# Side-chain swaps in a nanobody designed against FlaF

The surface covered by the nanobody was a mostly helical face of the flagellar protein FlaF from Hyphomicrobiales, where leucines lay among charged side chains, next to a loop. Nothing was assayed: all structures and effects on binding were predicted by a model.

Target sequence: MQHGHNAYASAARTNQSVVSPRELEASLLIKAAARLQSIADEWATRERELDDALGYNRKLWTLLVSAVVAEDNLLPIGIKTNIISLANFIFNQTFKIAASPTPQSLAVLIGINREIAAGLRNR

Starting nanobody: QLQLVESGGGLVQAGGSLRLSCTASGSSDTMGWFRQGPGKEREFVAVIYWLLDETYYVDSVKGRFTISRDNAKNTLYLQMNSLKSEDTAVYYCAAAPGGFLGQGYWGKGTRVTVSS

The predicted pose of the binder on its target:
């Protein structure tokens, strides 16, 4: 004999979280920003991790630029131009921070990553 | 432009293993696998970010599936172990599968059927 409550209460789907590449890449931007923020907050003990965290963020932005410059990328040209300009700023700022590191200098990288990640999720 | 050809699908018993391959006509830094089960939406399975040296998996396949690539051959792999009936799907290879910056390229898919 069937137990009716189990039949329809057991819809087979776990809370399906289809991880889109867009959401994954937004989360990578947030992860990179969070690592930089933690280093800024705990500078005395974590400054030695800065070069690796800056390197990771630079690689992430290199990936994003590579996707934007692909000939088959369908994003509007204005958005592509803005992302390329931000990437150039990120690369220049990363070089300046590496040459003269302070915890306050990380704020602009953290902010840009958070803004771009929010834009990816808004879409 | 970029063409992706999957192979390695087939019929396998639950608990068994399969290895999927995807040969690309050129290189891409980001490649991944998606699948679509009967009556379901296409879902993400795994991705490799070559430049970051990082891989990511959907929770239902972690510890059972392994994504890897051979850049010399422009070939992406998905090693599928401990297969379950819920893994039955058409598996699609994808390159540069998106983010806010663009759309990816897709193969035609390869069918995997897991029988009890």

Residues were numbered sequentially along each chain, without an antibody numbering scheme. Each design was made from, and compared with, the best so far, called the incumbent. All swaps were in the binder.

## The helical face and the adjoining loop

The variant with L to E at position 52 was predicted to be a far weaker binder than the incumbent, then the starting design. Binder L52, in CDR2, had rested against target Y56, K59, L60 and L63, whereas the glutamate variant could not be placed reliably. The cost of burying a charge among these largely nonpolar groups probably outweighed any attraction to the lysine.

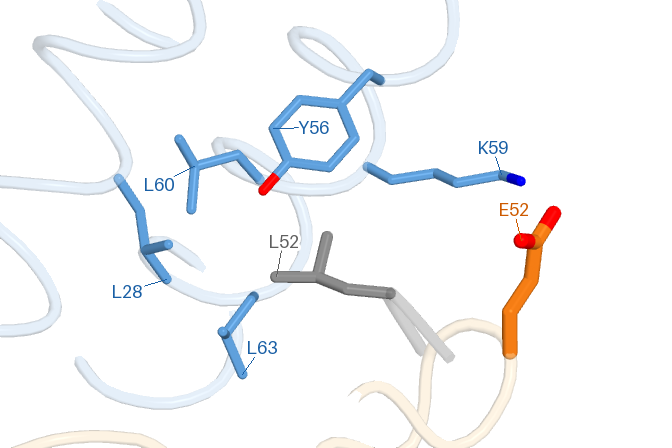
L to E at position 52, overlaid on the earlier pose, with the old side chain gray, the new one orange and target L28, Y56, K59, L60 and L63 blue. These views use one predicted model apiece and draw its polar contacts as dashes; the text follows the consensus of the predictions, so the two can differ.

For the binder carrying Y to S at position 105, predicted association was about on par with the incumbent, which was kept. The tyrosine had lain against target D72 and hydrogen-bonded to it, while serine only grazed that residue. This loop contact apparently contributed little, perhaps because water could satisfy the aspartate equally well.

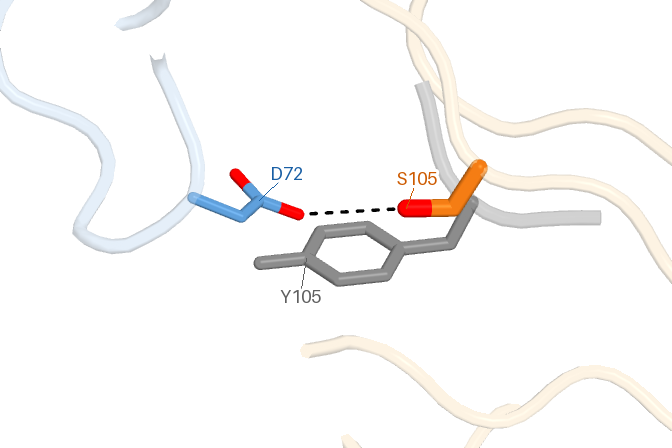
Y to S at position 105, beside target D72.

With Y to N at position 56, the modelled bond with the target was weaker than in the incumbent. Binder Y56 had covered target L24 and L28 and hydrogen-bonded to target K31. Asparagine, probably too short, made no lasting contact. Binder F34 also lost target P21, and binder Y49 lost target L24.

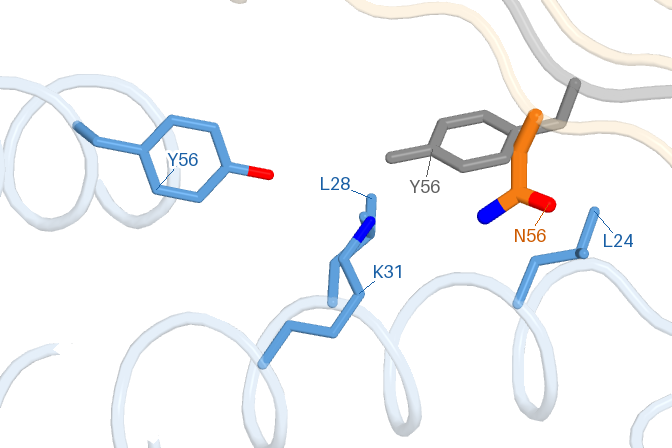
Y to N at position 56, with target L24, L28, K31 and Y56.

Were L to R at position 101 adopted, the target would be held more weakly, according to the prediction. Binder L101 had packed against target L64 and L75 and formed a backbone hydrogen bond with target N73. Arginine merely brushed target A67, D72, N73 and L74, suggesting that its charged tip was a poor substitute beside the leucines.

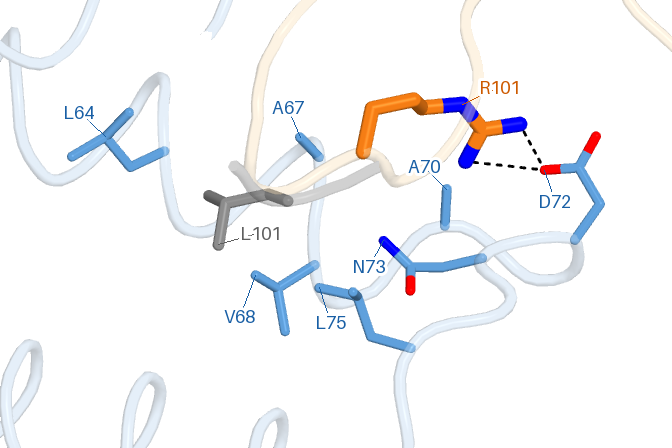
L to R at position 101, with target residues including L64, A67, N73 and L75.

The computed effect of L to N at position 52 was strongly unfavorable. Leucine's fit against target Y56, K59, L60 and L63 again gave way to a complex with no dependable arrangement. Because asparagine is neutral, charge alone could not explain both results at this position; the loss of a hydrophobic side chain was the likelier common cause.

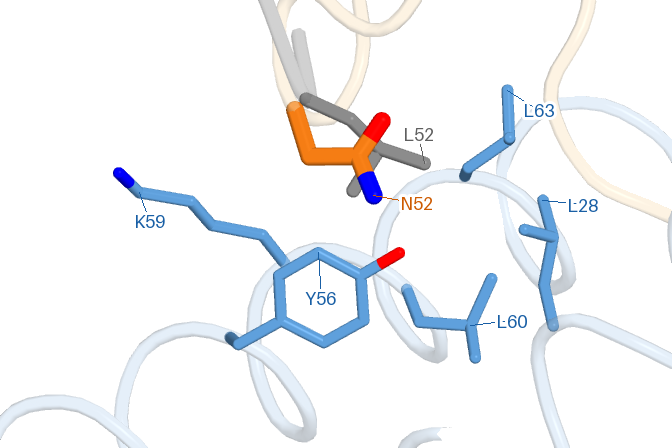
L to N at position 52, overlaid on the earlier pose, with target L28, Y56, K59, L60 and L63.

## CDR3 and the patch around target E25 and L63

After G to F at position 98, predicted affinity stayed about level, and the starting design remained the incumbent. Glycine had had no regular partner, whereas the ring met target E25, L60, L63 and L64. The binder shifted, bringing its F44 onto target P21, its P97 onto target A67 and its G99 into a backbone hydrogen bond with target E25. However, binder F100 left target L64, and binder Y105 lost its hydrogen bond to target D72. Gains and losses may have cancelled.

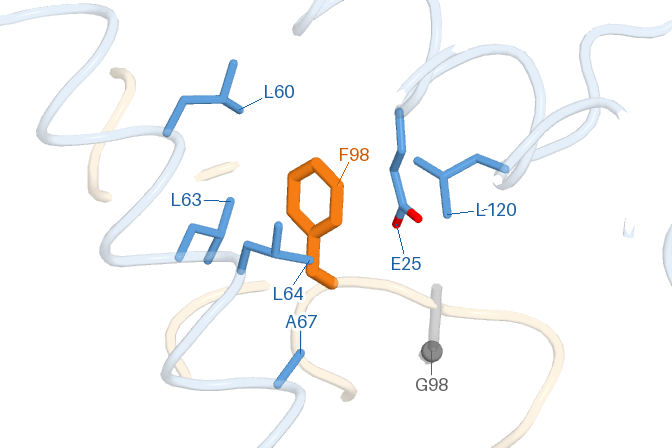
G to F at position 98, with the old binder overlaid on the new pose near target E25, L60, L63 and L64.

The design combining G to L at position 99 with F to L at position 100 was predicted to be a stronger binder than the incumbent, and replaced it. Where glycine had only skimmed target E25, binder L99 packed against target E25, L60, L63 and L64, and its backbone hydrogen-bonded to that of target L63. In the altered pose, position 100 exchanged target L64 and L120 for E25, A67 and L75, and binder Q103 gained a hydrogen bond to the backbone of target L74. Filling the leucine patch plausibly helped, but neither swap was tested alone.

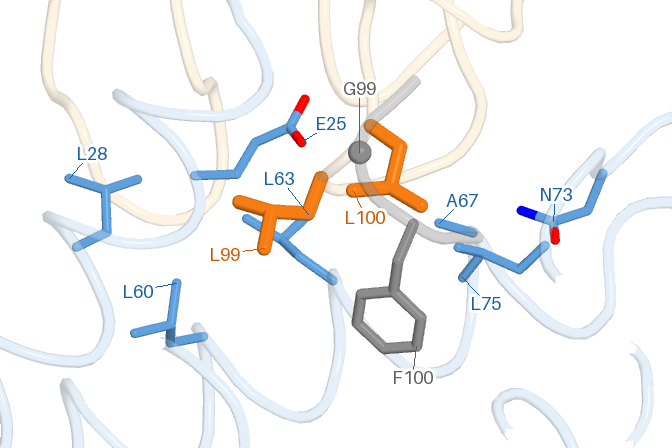
G to L at position 99 and F to L at position 100, with the old binder overlaid on the new pose near target E25, L60, L63, A67 and L75.

For the binder carrying G to Y at position 98 and Q to L at position 103, modelled association was heavily disfavored relative to the new incumbent. Binder G98 had lightly touched target L63, S66 and A67, and binder Q103 had hydrogen-bonded to target N73 and L74. Neither replacement found a stable partner. As the pose moved, binder L99 lost target L60 and its backbone bond to target L63, while binder L100 lost target E25. The pair seemed to unseat CDR3, although their separate shares were unknown.

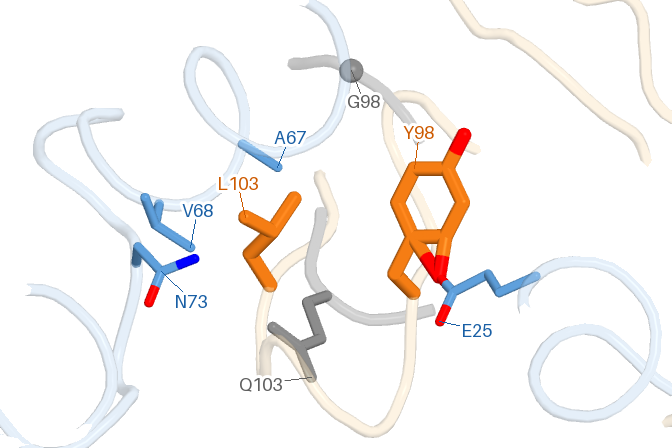
G to Y at position 98 and Q to L at position 103, with the old binder overlaid on the new pose near target E25, A67, V68 and N73.

With Q to M at position 103, the predicted bond with the target was stronger, and this swap joined L99 and L100 in the incumbent. Methionine gave up the hydrogen bonds to target N73 and L74 and made no persistent contact itself. The binder resettled: its Y49 gained packing and a hydrogen bond with target E25, its D59 reached target S17, and its L100 left target A67 and L75. The benefit therefore appeared indirect, and the contacts did not explain why methionine produced it.

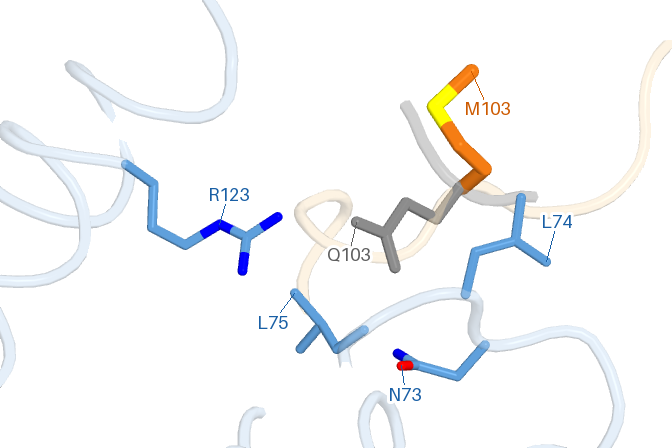
Q to M at position 103, with target N73, L74, L75 and R123.

## The rim and centre of the helical face

Were D to M at position 29 adopted, the target would be expected to be held about equally tightly. Methionine settled against target L63, which aspartate had scarcely reached. Binder Y49, L51, L52 and L99 already contacted that leucine, so further cover may have had little to add. The swap was not carried forward.

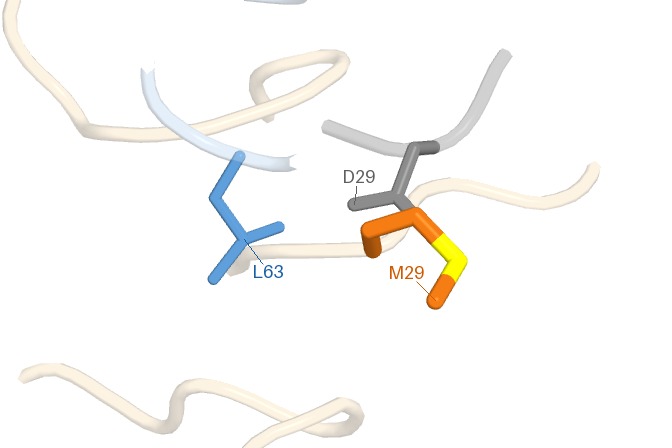
D to M at position 29, beside target L63.

The computed effect of Y to H at position 49 together with G to M at position 98 was strongly unfavorable. Binder Y49 had spanned target L24, E25, L28 and L63; histidine kept only E25 and L28, without the hydrogen bond to E25. Methionine reached target E25, L60, L63, L64 and A67, well beyond glycine's light touch. The pose changed, adding contacts for binder F44 and P97 but separating binder L51 from target T62, binder D59 from target S17, and binder Y56 from its hydrogen bond with target K31. The new packing apparently failed to repay these losses, which could not be assigned to either swap.

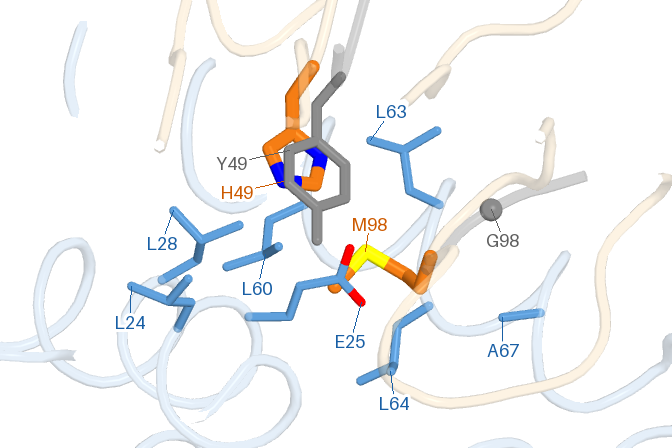
Y to H at position 49 and G to M at position 98, with target residues including L24, E25, L28 and L63.

As a result of L to K at position 100, predicted affinity fell sharply. In the incumbent, binder L100 lay against target P21 and made a backbone hydrogen bond to target E25. Lysine packed against that glutamate without forming a salt bridge. The binder moved, its F44 losing target P21 and its Y49 losing its hold on target E25. A nearby opposite charge seemed insufficient to replace the existing fit.

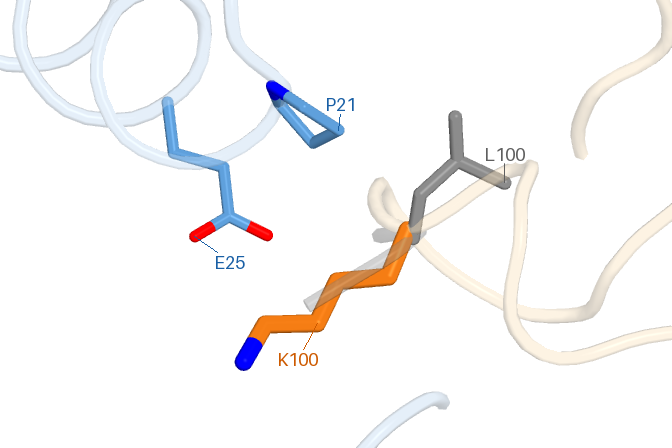
L to K at position 100, with target P21 and E25.

## CDR2 and its flanking strands

The variant with Y to N at position 49 and Y to E at position 56 was predicted to be a far weaker binder than the incumbent. Both tyrosines had covered target L24 and L28, with hydrogen bonds to target E25 and K31, respectively. Without them, no trustworthy binding geometry emerged. Removing both rings probably deprived the leucines of a nonpolar partner, though the individual costs were not resolved.

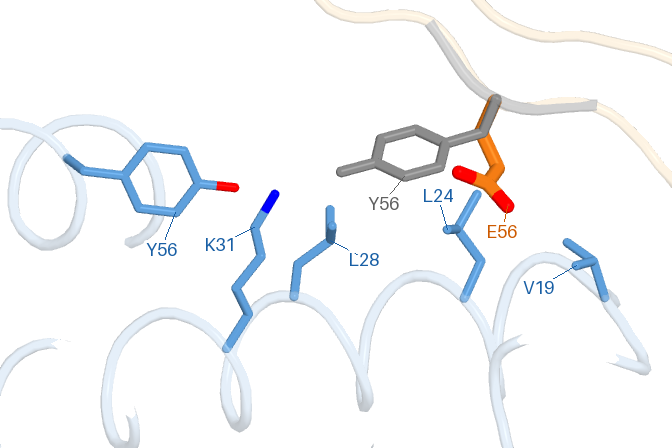
Y to E at position 56, overlaid on the earlier pose, with target V19, L24, L28, K31 and Y56.

For the binder carrying V to P at position 47, modelled association was disfavored relative to the incumbent. Proline pressed against target L24, which valine had only grazed, and a shift brought binder F44 onto target S20 and L24. Yet binder F34 lost target P21, and binder Y56 lost its hydrogen bond to target K31. Proline lacks a backbone amide hydrogen and may have distorted the strand leading into CDR2.

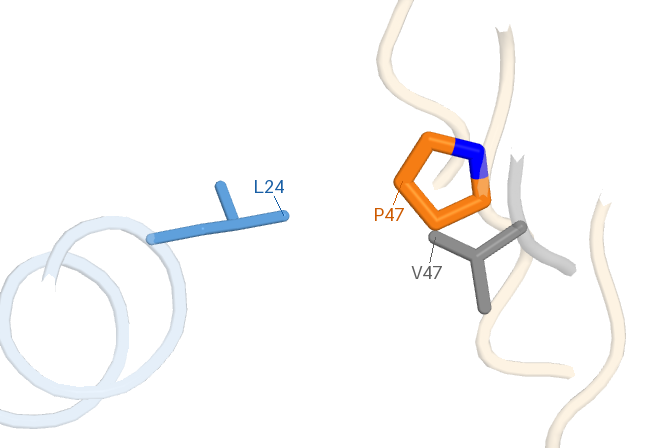
V to P at position 47, beside target L24.

With L to W at position 51, the predicted bond with the target was weaker than in the incumbent. Tryptophan met the same target residues as leucine, K59, T62 and L63, so its bulk brought no new partner. Binder F44 lost target P21, and the hydrogen bond from binder Y56 to target K31 disappeared, suggesting that the larger ring strained the fit elsewhere.

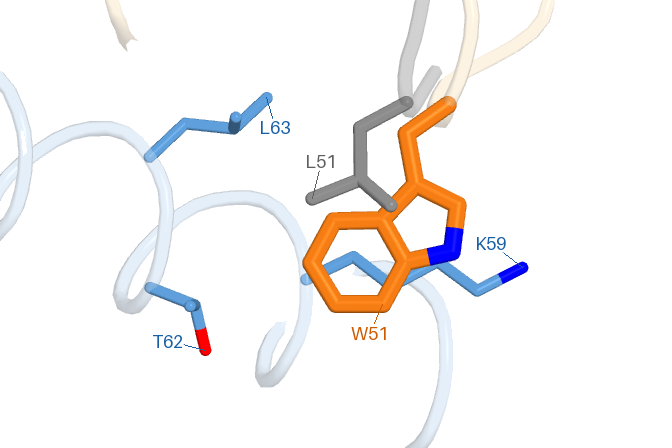
L to W at position 51, with target K59, T62 and L63.

Were Y to I at position 56 adopted, the model indicated, the target would be held more weakly. Isoleucine preserved the packing against target L24 and L28 but could not hydrogen-bond to target K31. In the adjusted pose, binder F44 moved from target P21 to L24, binder M103 reached target L74, and binder D59 left target S17. Together with the asparagine result, this suggested that the site favored both tyrosine's ring and its hydroxyl.

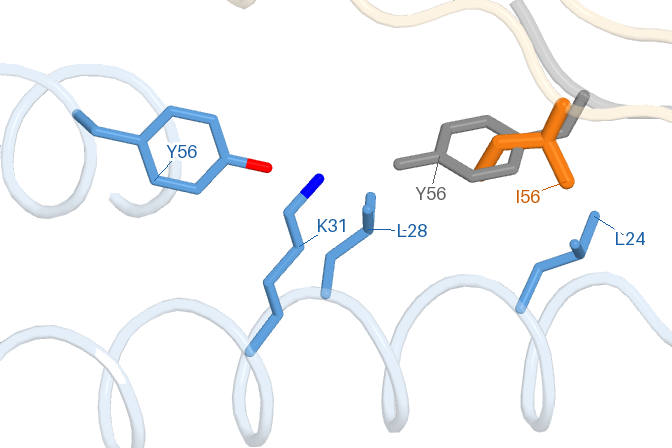
Y to I at position 56, with target L24, L28, K31 and Y56.

The computed effect of E to L at position 54 was strongly unfavorable. Binder E54 had formed a salt bridge with target K31 and had both packed against and hydrogen-bonded to target Y56. Leucine instead touched target L28, and binder F44 lost target P21. Nonpolar contact was apparently a poor exchange for a carboxylate matched to a lysine and a tyrosine hydroxyl.

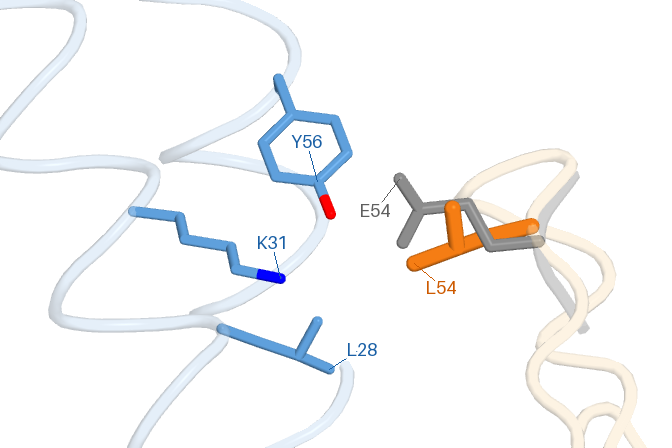
E to L at position 54, with target L28, K31 and Y56.

## The whole interface

The best design carried G to L at position 99, F to L at position 100 and Q to M at position 103. It was predicted to bind far better than the starting nanobody, and its interface was modelled with confidence.

Final nanobody: QLQLVESGGGLVQAGGSLRLSCTASGSSDTMGWFRQGPGKEREFVAVIYWLLDETYYVDSVKGRFTISRDNAKNTLYLQMNSLKSEDTAVYYCAAAPGLLLGMGYWGKGTRVTVSS

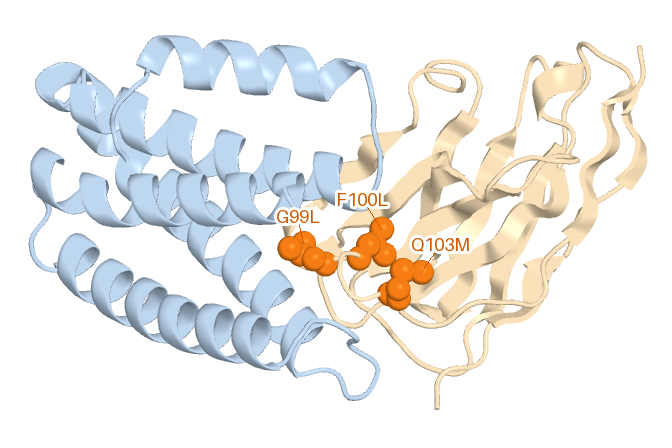
The final complex, with the target pale blue, the binder pale orange and the side chains that differ from the start as orange spheres.

The predictions favored a binder that covered FlaF's leucines while satisfying the charged residues beside them. Around CDR2, this meant leucines at positions 51 and 52 against the helix bearing target K59 and L63, and glutamate at position 54 for target K31 and Y56. Tyrosines at positions 49 and 56 combined packing on target L24 and L28 with hydrogen bonds to target E25 and K31, although position 49 was never changed alone. In CDR3, the predictions favored the leucine pair at positions 99 and 100, leucine over arginine at 101, and methionine at 103, which seemed to act indirectly.

They disfavored polar side chains at binder position 52, positive charges at 100 and 101, loss of the carboxylate at 54 or the tyrosine at 56, tryptophan at 51 and proline at 47. Added bulk at positions 29 and 98 brought no predicted gain, so the modelled preference was for well-matched side chains that kept the binder seated on the helices, more than for extra contact alone.